A lone tryptophan stands out on the helical surface where this nanobody sits, with a tyrosine, a methionine and several acidic residues for neighbours. The target is the aspartate carbamoyltransferase catalytic chain from Burkholderiaceae, possibly just one domain of it.

Target sequence: MASNMKLFRATQQTLLREAMSQLEMTREEFAARLSVSRRTLDKWLLPSESSDFRALPEMGRAYIQEILTWHSVDSSASNR

Starting nanobody: DVQLVESGGGLVQPGGSLRLSCAASESISGAIFMAWYRQGPGEQRELVAVIFRSGRIYYADSVKGRFTISRDNAKNMVYLLMSNLRPEDTAVYYCNRDNKEPWGQGTQVTVSS

Residues are numbered sequentially along each chain, not by an antibody scheme. All structures here are predicted, and every verdict on binding is computed from their interfaces rather than measured.

That tryptophan is the target's W70. At the start, the binder's I32 and F33 in CDR1 and V50, F52 and Y58 in CDR2 cover the stretch from M59 to W70, while its R53, S54 and R56 make polar contacts with the target's D74, E66 and Q65, respectively. Each mutant is made from the parent sequence, meaning the best design so far.

The first mutation is G to R at position 30, and compared with the parent sequence the binder shows a predicted gain in affinity. The glycine, in CDR1, has no steady contact with the target, and the arginine only grazes the target's D74. So light a touch explains little, and the benefit may simply come from replacing a flexible glycine. R30 is carried forward.

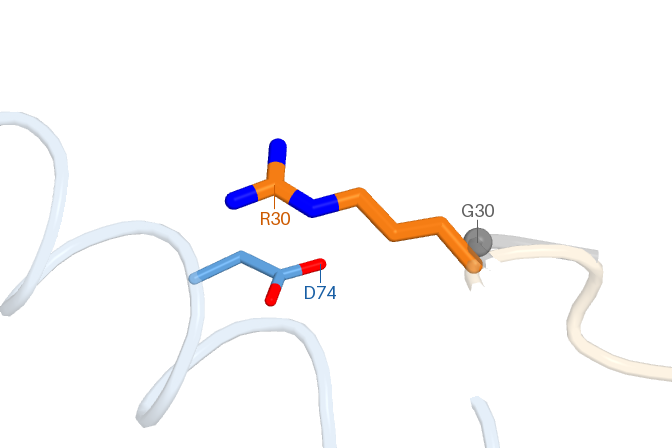
G to R at binder position 30 beside the target's D74, with the old side chain in gray, the new one in orange and target residues in blue. Each close-up shows one of several predicted models, with close polar atoms joined by dashes; only those that persist from model to model count as bonds in the text.

Carrying I to E at position 32 and Y to E at position 58, the binder is predicted to bind far worse than the parent sequence. I32 lies against the target's Y63, E66, I67 and W70; the glutamate keeps only W70 and forms a salt bridge with the target's R33. Y58 covers the target's E58, M59 and A62, but its replacement reaches only M59. The binder's D98 also loses its backbone hydrogen bond to Y63. Charges probably suit this partly greasy, partly acidic surface poorly, though the blame cannot be divided between the mutations. Both are dropped.

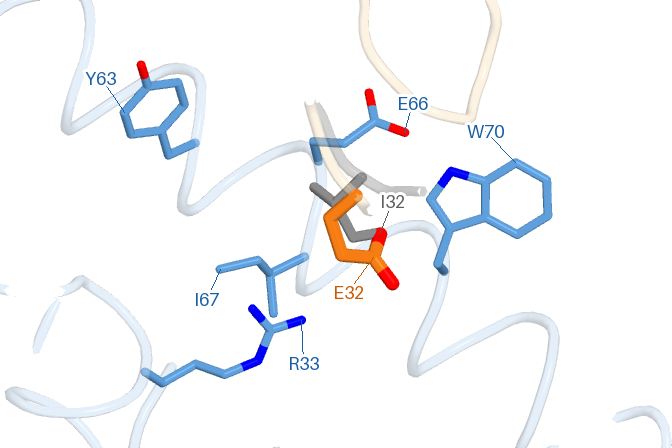
I to E at binder position 32, with the target's R33, Y63, E66, I67 and W70.

The mutant with A to V at position 31 and Y to F at position 58 is expected to bind the target better. Neither residue at 31, in CDR1, makes steady contact, and F58 rests on the target's E58, M59 and A62 just as the tyrosine does. The binder's D98 now hydrogen bonds to Y63 through its side chain instead of its backbone. The tyrosine's hydroxyl seems dispensable, but neither mutation can be credited alone. Both join the parent sequence.

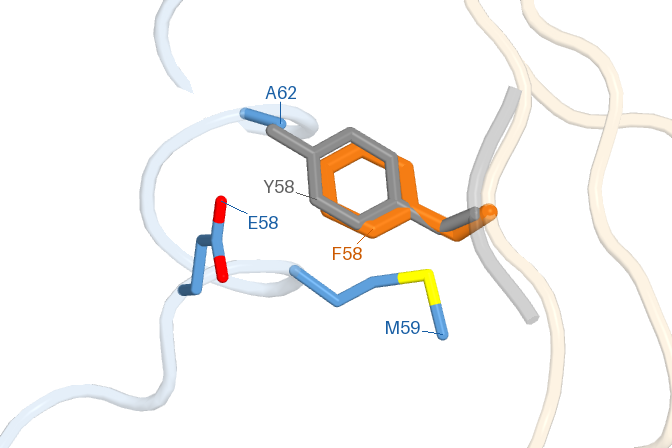
Y to F at binder position 58, with the target's E58, M59 and A62.

With S to N at position 54, the binder shows a large loss of predicted affinity. This CDR2 serine hydrogen bonds to the target's E66 through both backbone and side chain. Asparagine does the same and also presses against E66, while the binder's I32 picks up contact with I67. These contacts do not explain the loss, although the spot may favor a small residue. S54 stays.

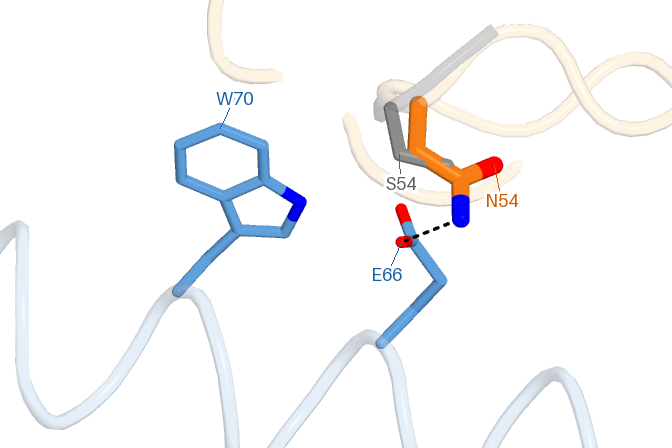
S to N at binder position 54, with the target's E66 and W70.

Given F to Y at position 33 and F to V at position 52, the binder is modelled as binding far worse. F33 touches the target's M59 and Y63, whereas tyrosine keeps only Y63. F52 spans M59, A62, Y63 and E66, whereas the short valine reaches only E66. Losing a broad ring from the middle of the site is a plausible cause, though the tyrosine may contribute. Both phenylalanines remain.

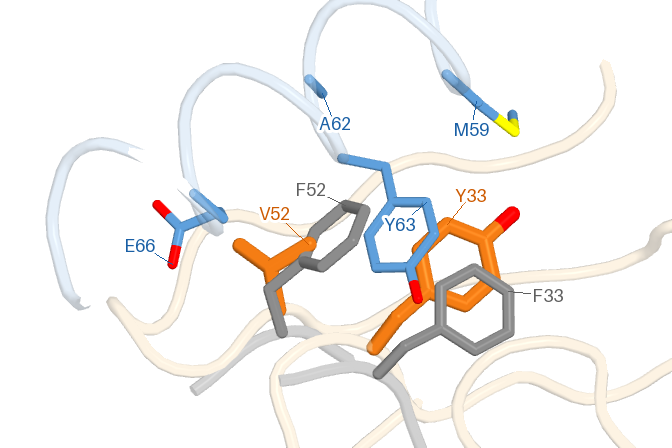
F to V at binder position 52 and F to Y at position 33, with the target's M59, A62, Y63 and E66.

The mutant with R to L at position 56 is predicted to bind about as well as the parent sequence. In the starting model this CDR2 arginine leans on the target's A62 and hydrogen bonds to Q65, while leucine only brushes A62 and E66. The arginine's contacts are apparently worth little. With nothing gained, R56 stays.

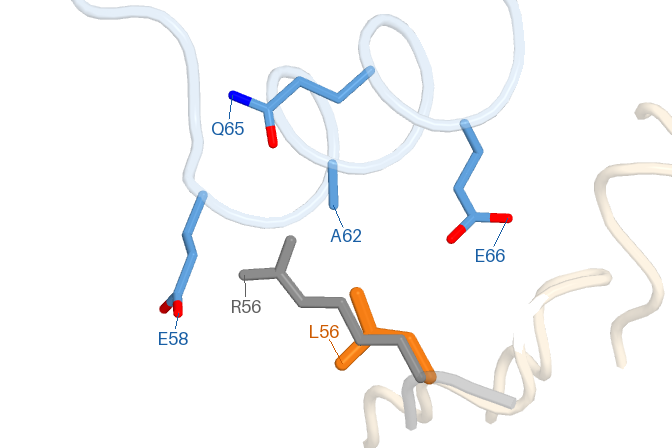
R to L at binder position 56, with the target's E58, A62, Q65 and E66.

For F to H at position 52, the computed affinity falls far below that of the parent sequence. Where phenylalanine covers the target's M59, A62, Y63 and E66, the histidine mutant cannot be placed with confidence, so its contacts are unknown. Histidine is aromatic too, but smaller and more polar, which suggests that this patch needs hydrophobic bulk. F52 is kept.

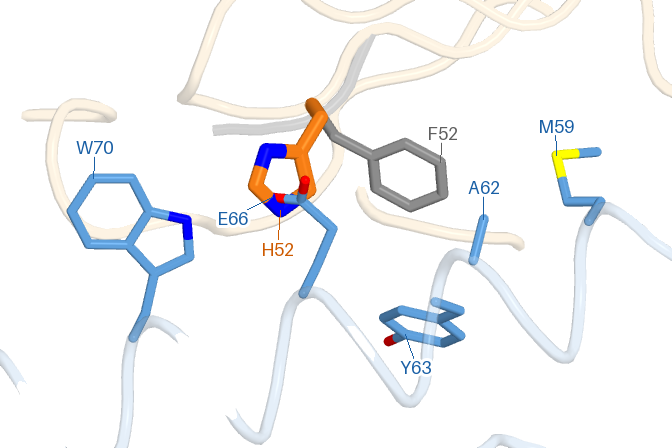
F to H at binder position 52, with the mutant laid onto the parent's pose beside the target's M59, A62, Y63, E66 and W70.

Carrying D to E at position 98, the binder is expected to bind better than the parent sequence. The aspartate, in CDR3, only hydrogen bonds to the target's Y63. Glutamate keeps that bond, packs against Y63, forms a salt bridge with the target's R33 and bonds to S35 through its own backbone. The binder's K100 gains hydrogen bonds to the backbone of the target's A32 and R33, and its I32 gains contact with I67. The extra methylene probably brings the same charge within reach of a partner, helping CDR3 settle. E98 enters the parent sequence.

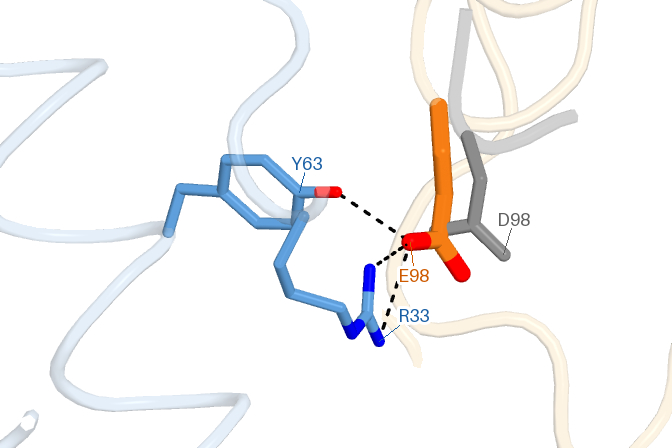
D to E at binder position 98, with the target's R33 and Y63.

The mutant with R to Y at position 56 and E to Q at position 98 binds the target worse in the prediction. R56 by now only skims the surface, while tyrosine hydrogen bonds to the target's E58 and rests on A62. Glutamine gives up the salt bridge to R33 and the hydrogen bonds, making only faint contact with S35 and Y63. The binder's F58 loses A62, and its K100 no longer sits near the like charge of R33. Neutralizing position 98 is the likelier cause, but it is not tested alone. Neither mutation is kept.

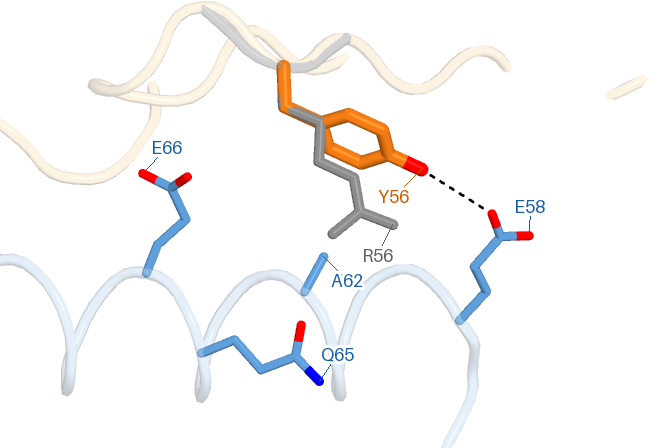
R to Y at binder position 56, with the target's E58, A62, Q65 and E66.

With R to K at position 53 and F to Y at position 58, the binder shows a predicted loss of affinity. Lysine still lies on the target's W70 but lacks the arginine's salt bridge to D74, perhaps because it is shorter. Tyrosine touches the same target residues as phenylalanine. The missing bridge could be responsible, as could the restored hydroxyl, so the cause is unresolved. The parent sequence stands.

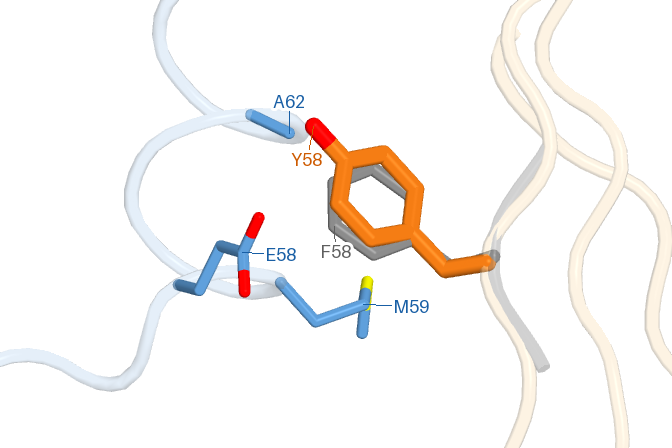
F to Y at binder position 58, with the target's E58, M59 and A62.

Carrying F to K at position 52 and K to L at position 100, the binder is computed to bind far worse. In the parent sequence, F52 covers the patch around the target's Y63, and K100 hydrogen bonds to the target's S35 and the backbone of A32 and R33. The mutant has no reliable pose. A charge on that hydrophobic patch is likely costly, and leucine's side chain cannot donate hydrogen bonds, so either could matter. Both are discarded.

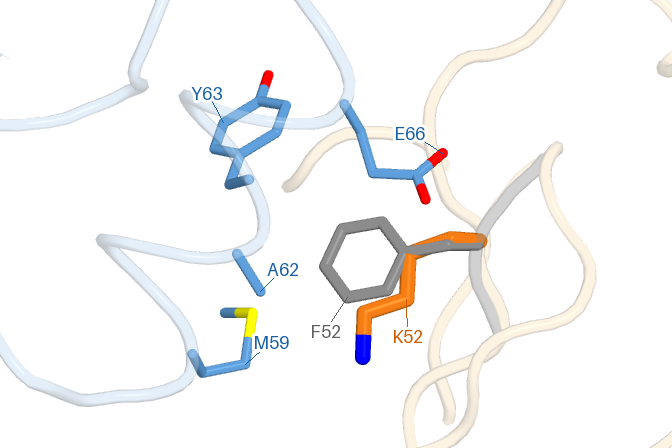
F to K at binder position 52, with the mutant laid onto the parent's pose beside the target's M59, A62, Y63 and E66.

The mutant with F to M at position 52 and S to L at position 54 is expected to bind the target worse. Methionine holds on to the target's A62, Y63 and E66 but loses M59. Leucine keeps the backbone hydrogen bond to E66 and trades the side-chain one for packing on E66 and W70. Elsewhere, the binder's R30 forms a salt bridge with D74 and its L47 meets M59, evidently without making up the difference. Methionine may be a partial stand-in for the ring, but the two effects cannot be separated. F52 and S54 remain.

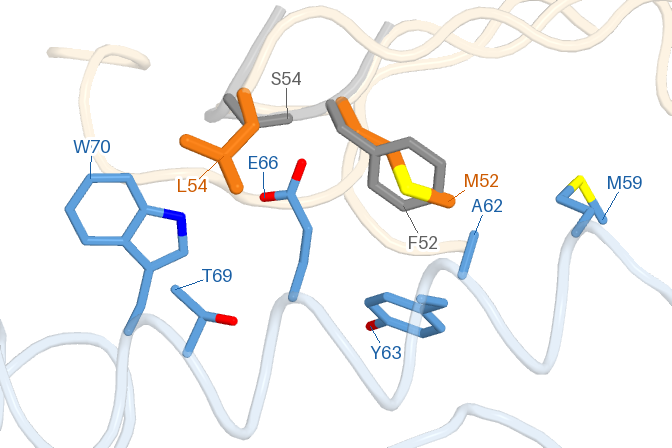
F to M at binder position 52 and S to L at position 54, with the target's M59, A62, Y63, E66, T69 and W70.

With R to S at position 56, the binder shows essentially no change in predicted affinity. Arginine lightly touches the target's E58, A62, Q65 and E66, and serine just grazes E66. Together with the leucine result, this suggests a tolerant position at the rim. The parent sequence keeps R56.

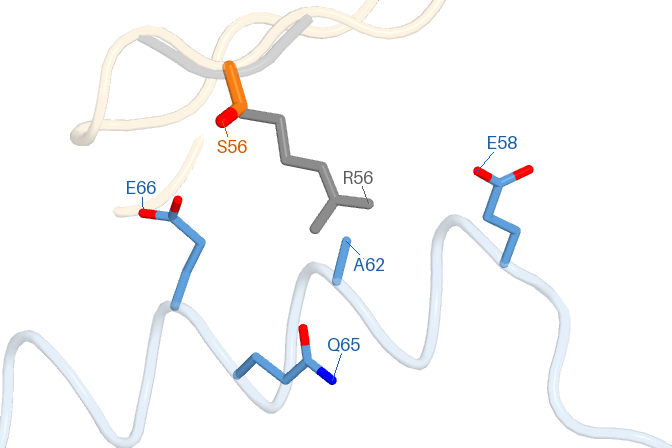
R to S at binder position 56, with the target's E58, A62, Q65 and E66.

Carrying S to N at position 54, now alongside E98, the binder is predicted to bind worse than the parent sequence. Asparagine again preserves the hydrogen bonds to the target's E66 and adds packing, so the contacts still give no explanation. The loss is smaller than before but points the same way, and serine stays.

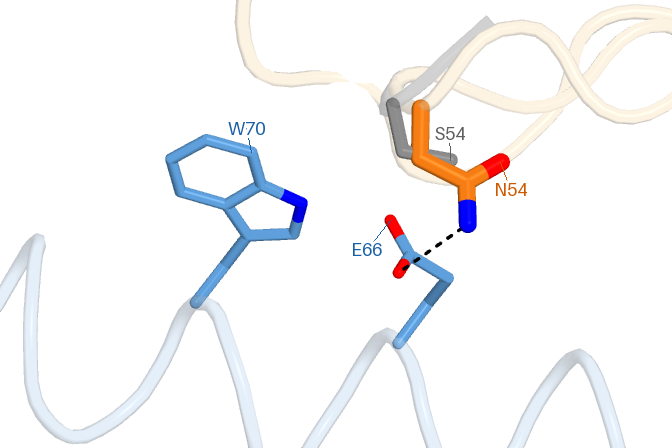
S to N at binder position 54, shown with the target's E66 and W70.

The mutant with I to N at position 32 is modelled as binding the target worse. Isoleucine nestles among the target's Y63, E66, I67 and W70, while asparagine touches only I67. The two are similar in size, so the loss of nonpolar surface is the probable reason, which also fits the earlier glutamate mutant. I32 is retained.

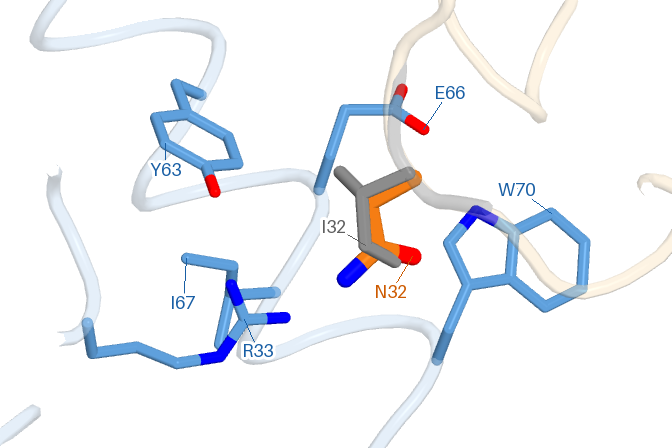
I to N at binder position 32, with the target's R33, Y63, E66, I67 and W70.

For R to V at position 30, the predicted affinity is about the same as that of the parent sequence. The arginine's faint contact with the target's D74 disappears, and valine makes no steady contact. The earlier gain over glycine therefore probably owes little to charge. R30 stays.

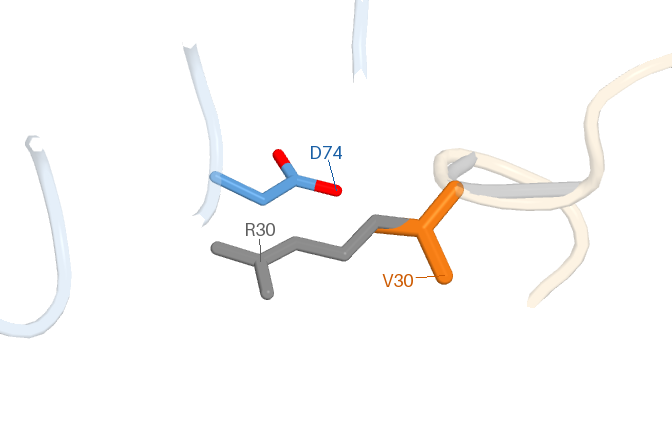
R to V at binder position 30, with the target's D74.

The best design overall carries G to R at position 30, A to V at position 31, Y to F at position 58 and D to E at position 98. It is predicted to bind far better than the starting nanobody, and its interface is modelled with confidence.

Final sequence: DVQLVESGGGLVQPGGSLRLSCAASESISRVIFMAWYRQGPGEQRELVAVIFRSGRIFYADSVKGRFTISRDNAKNMVYLLMSNLRPEDTAVYYCNRENKEPWGQGTQVTVSS

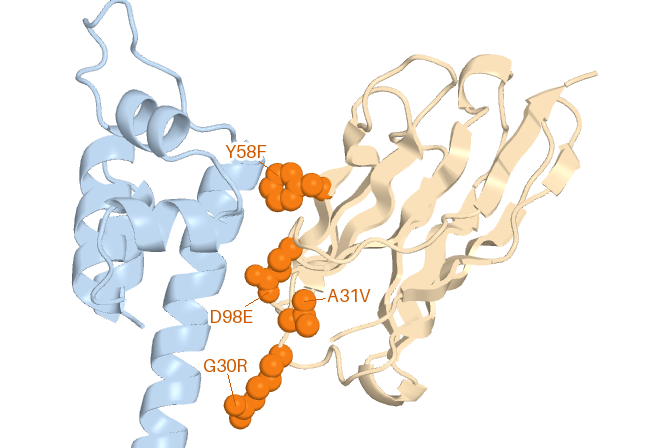
The final complex, with the target in pale blue, the binder in pale orange and side chains that differ from the start as orange spheres.

Against this target, the predictions favor hydrophobic cover from M59 to W70. On the binder, that means isoleucine at 32 and phenylalanine at 52, supported by F33, V50 and an aromatic ring at 58. Around this core they favor a small serine at 54 to hydrogen bond with the target's E66, and glutamate at 98 to reach the target's R33 and Y63. The binder's R53, bridging to D74, and K100, bonding near S35, are worth keeping, though neither is tested alone. Positions 30 and 56 allow more freedom, with arginine or valine preferred to glycine at 30.

The changes to avoid are polar or charged residues at 32 and 52, a smaller side chain at 52, asparagine at 54, and probably a shorter or neutral residue at 98. In these models, a new polar contact at the edge does not appear to repay lost packing in the core.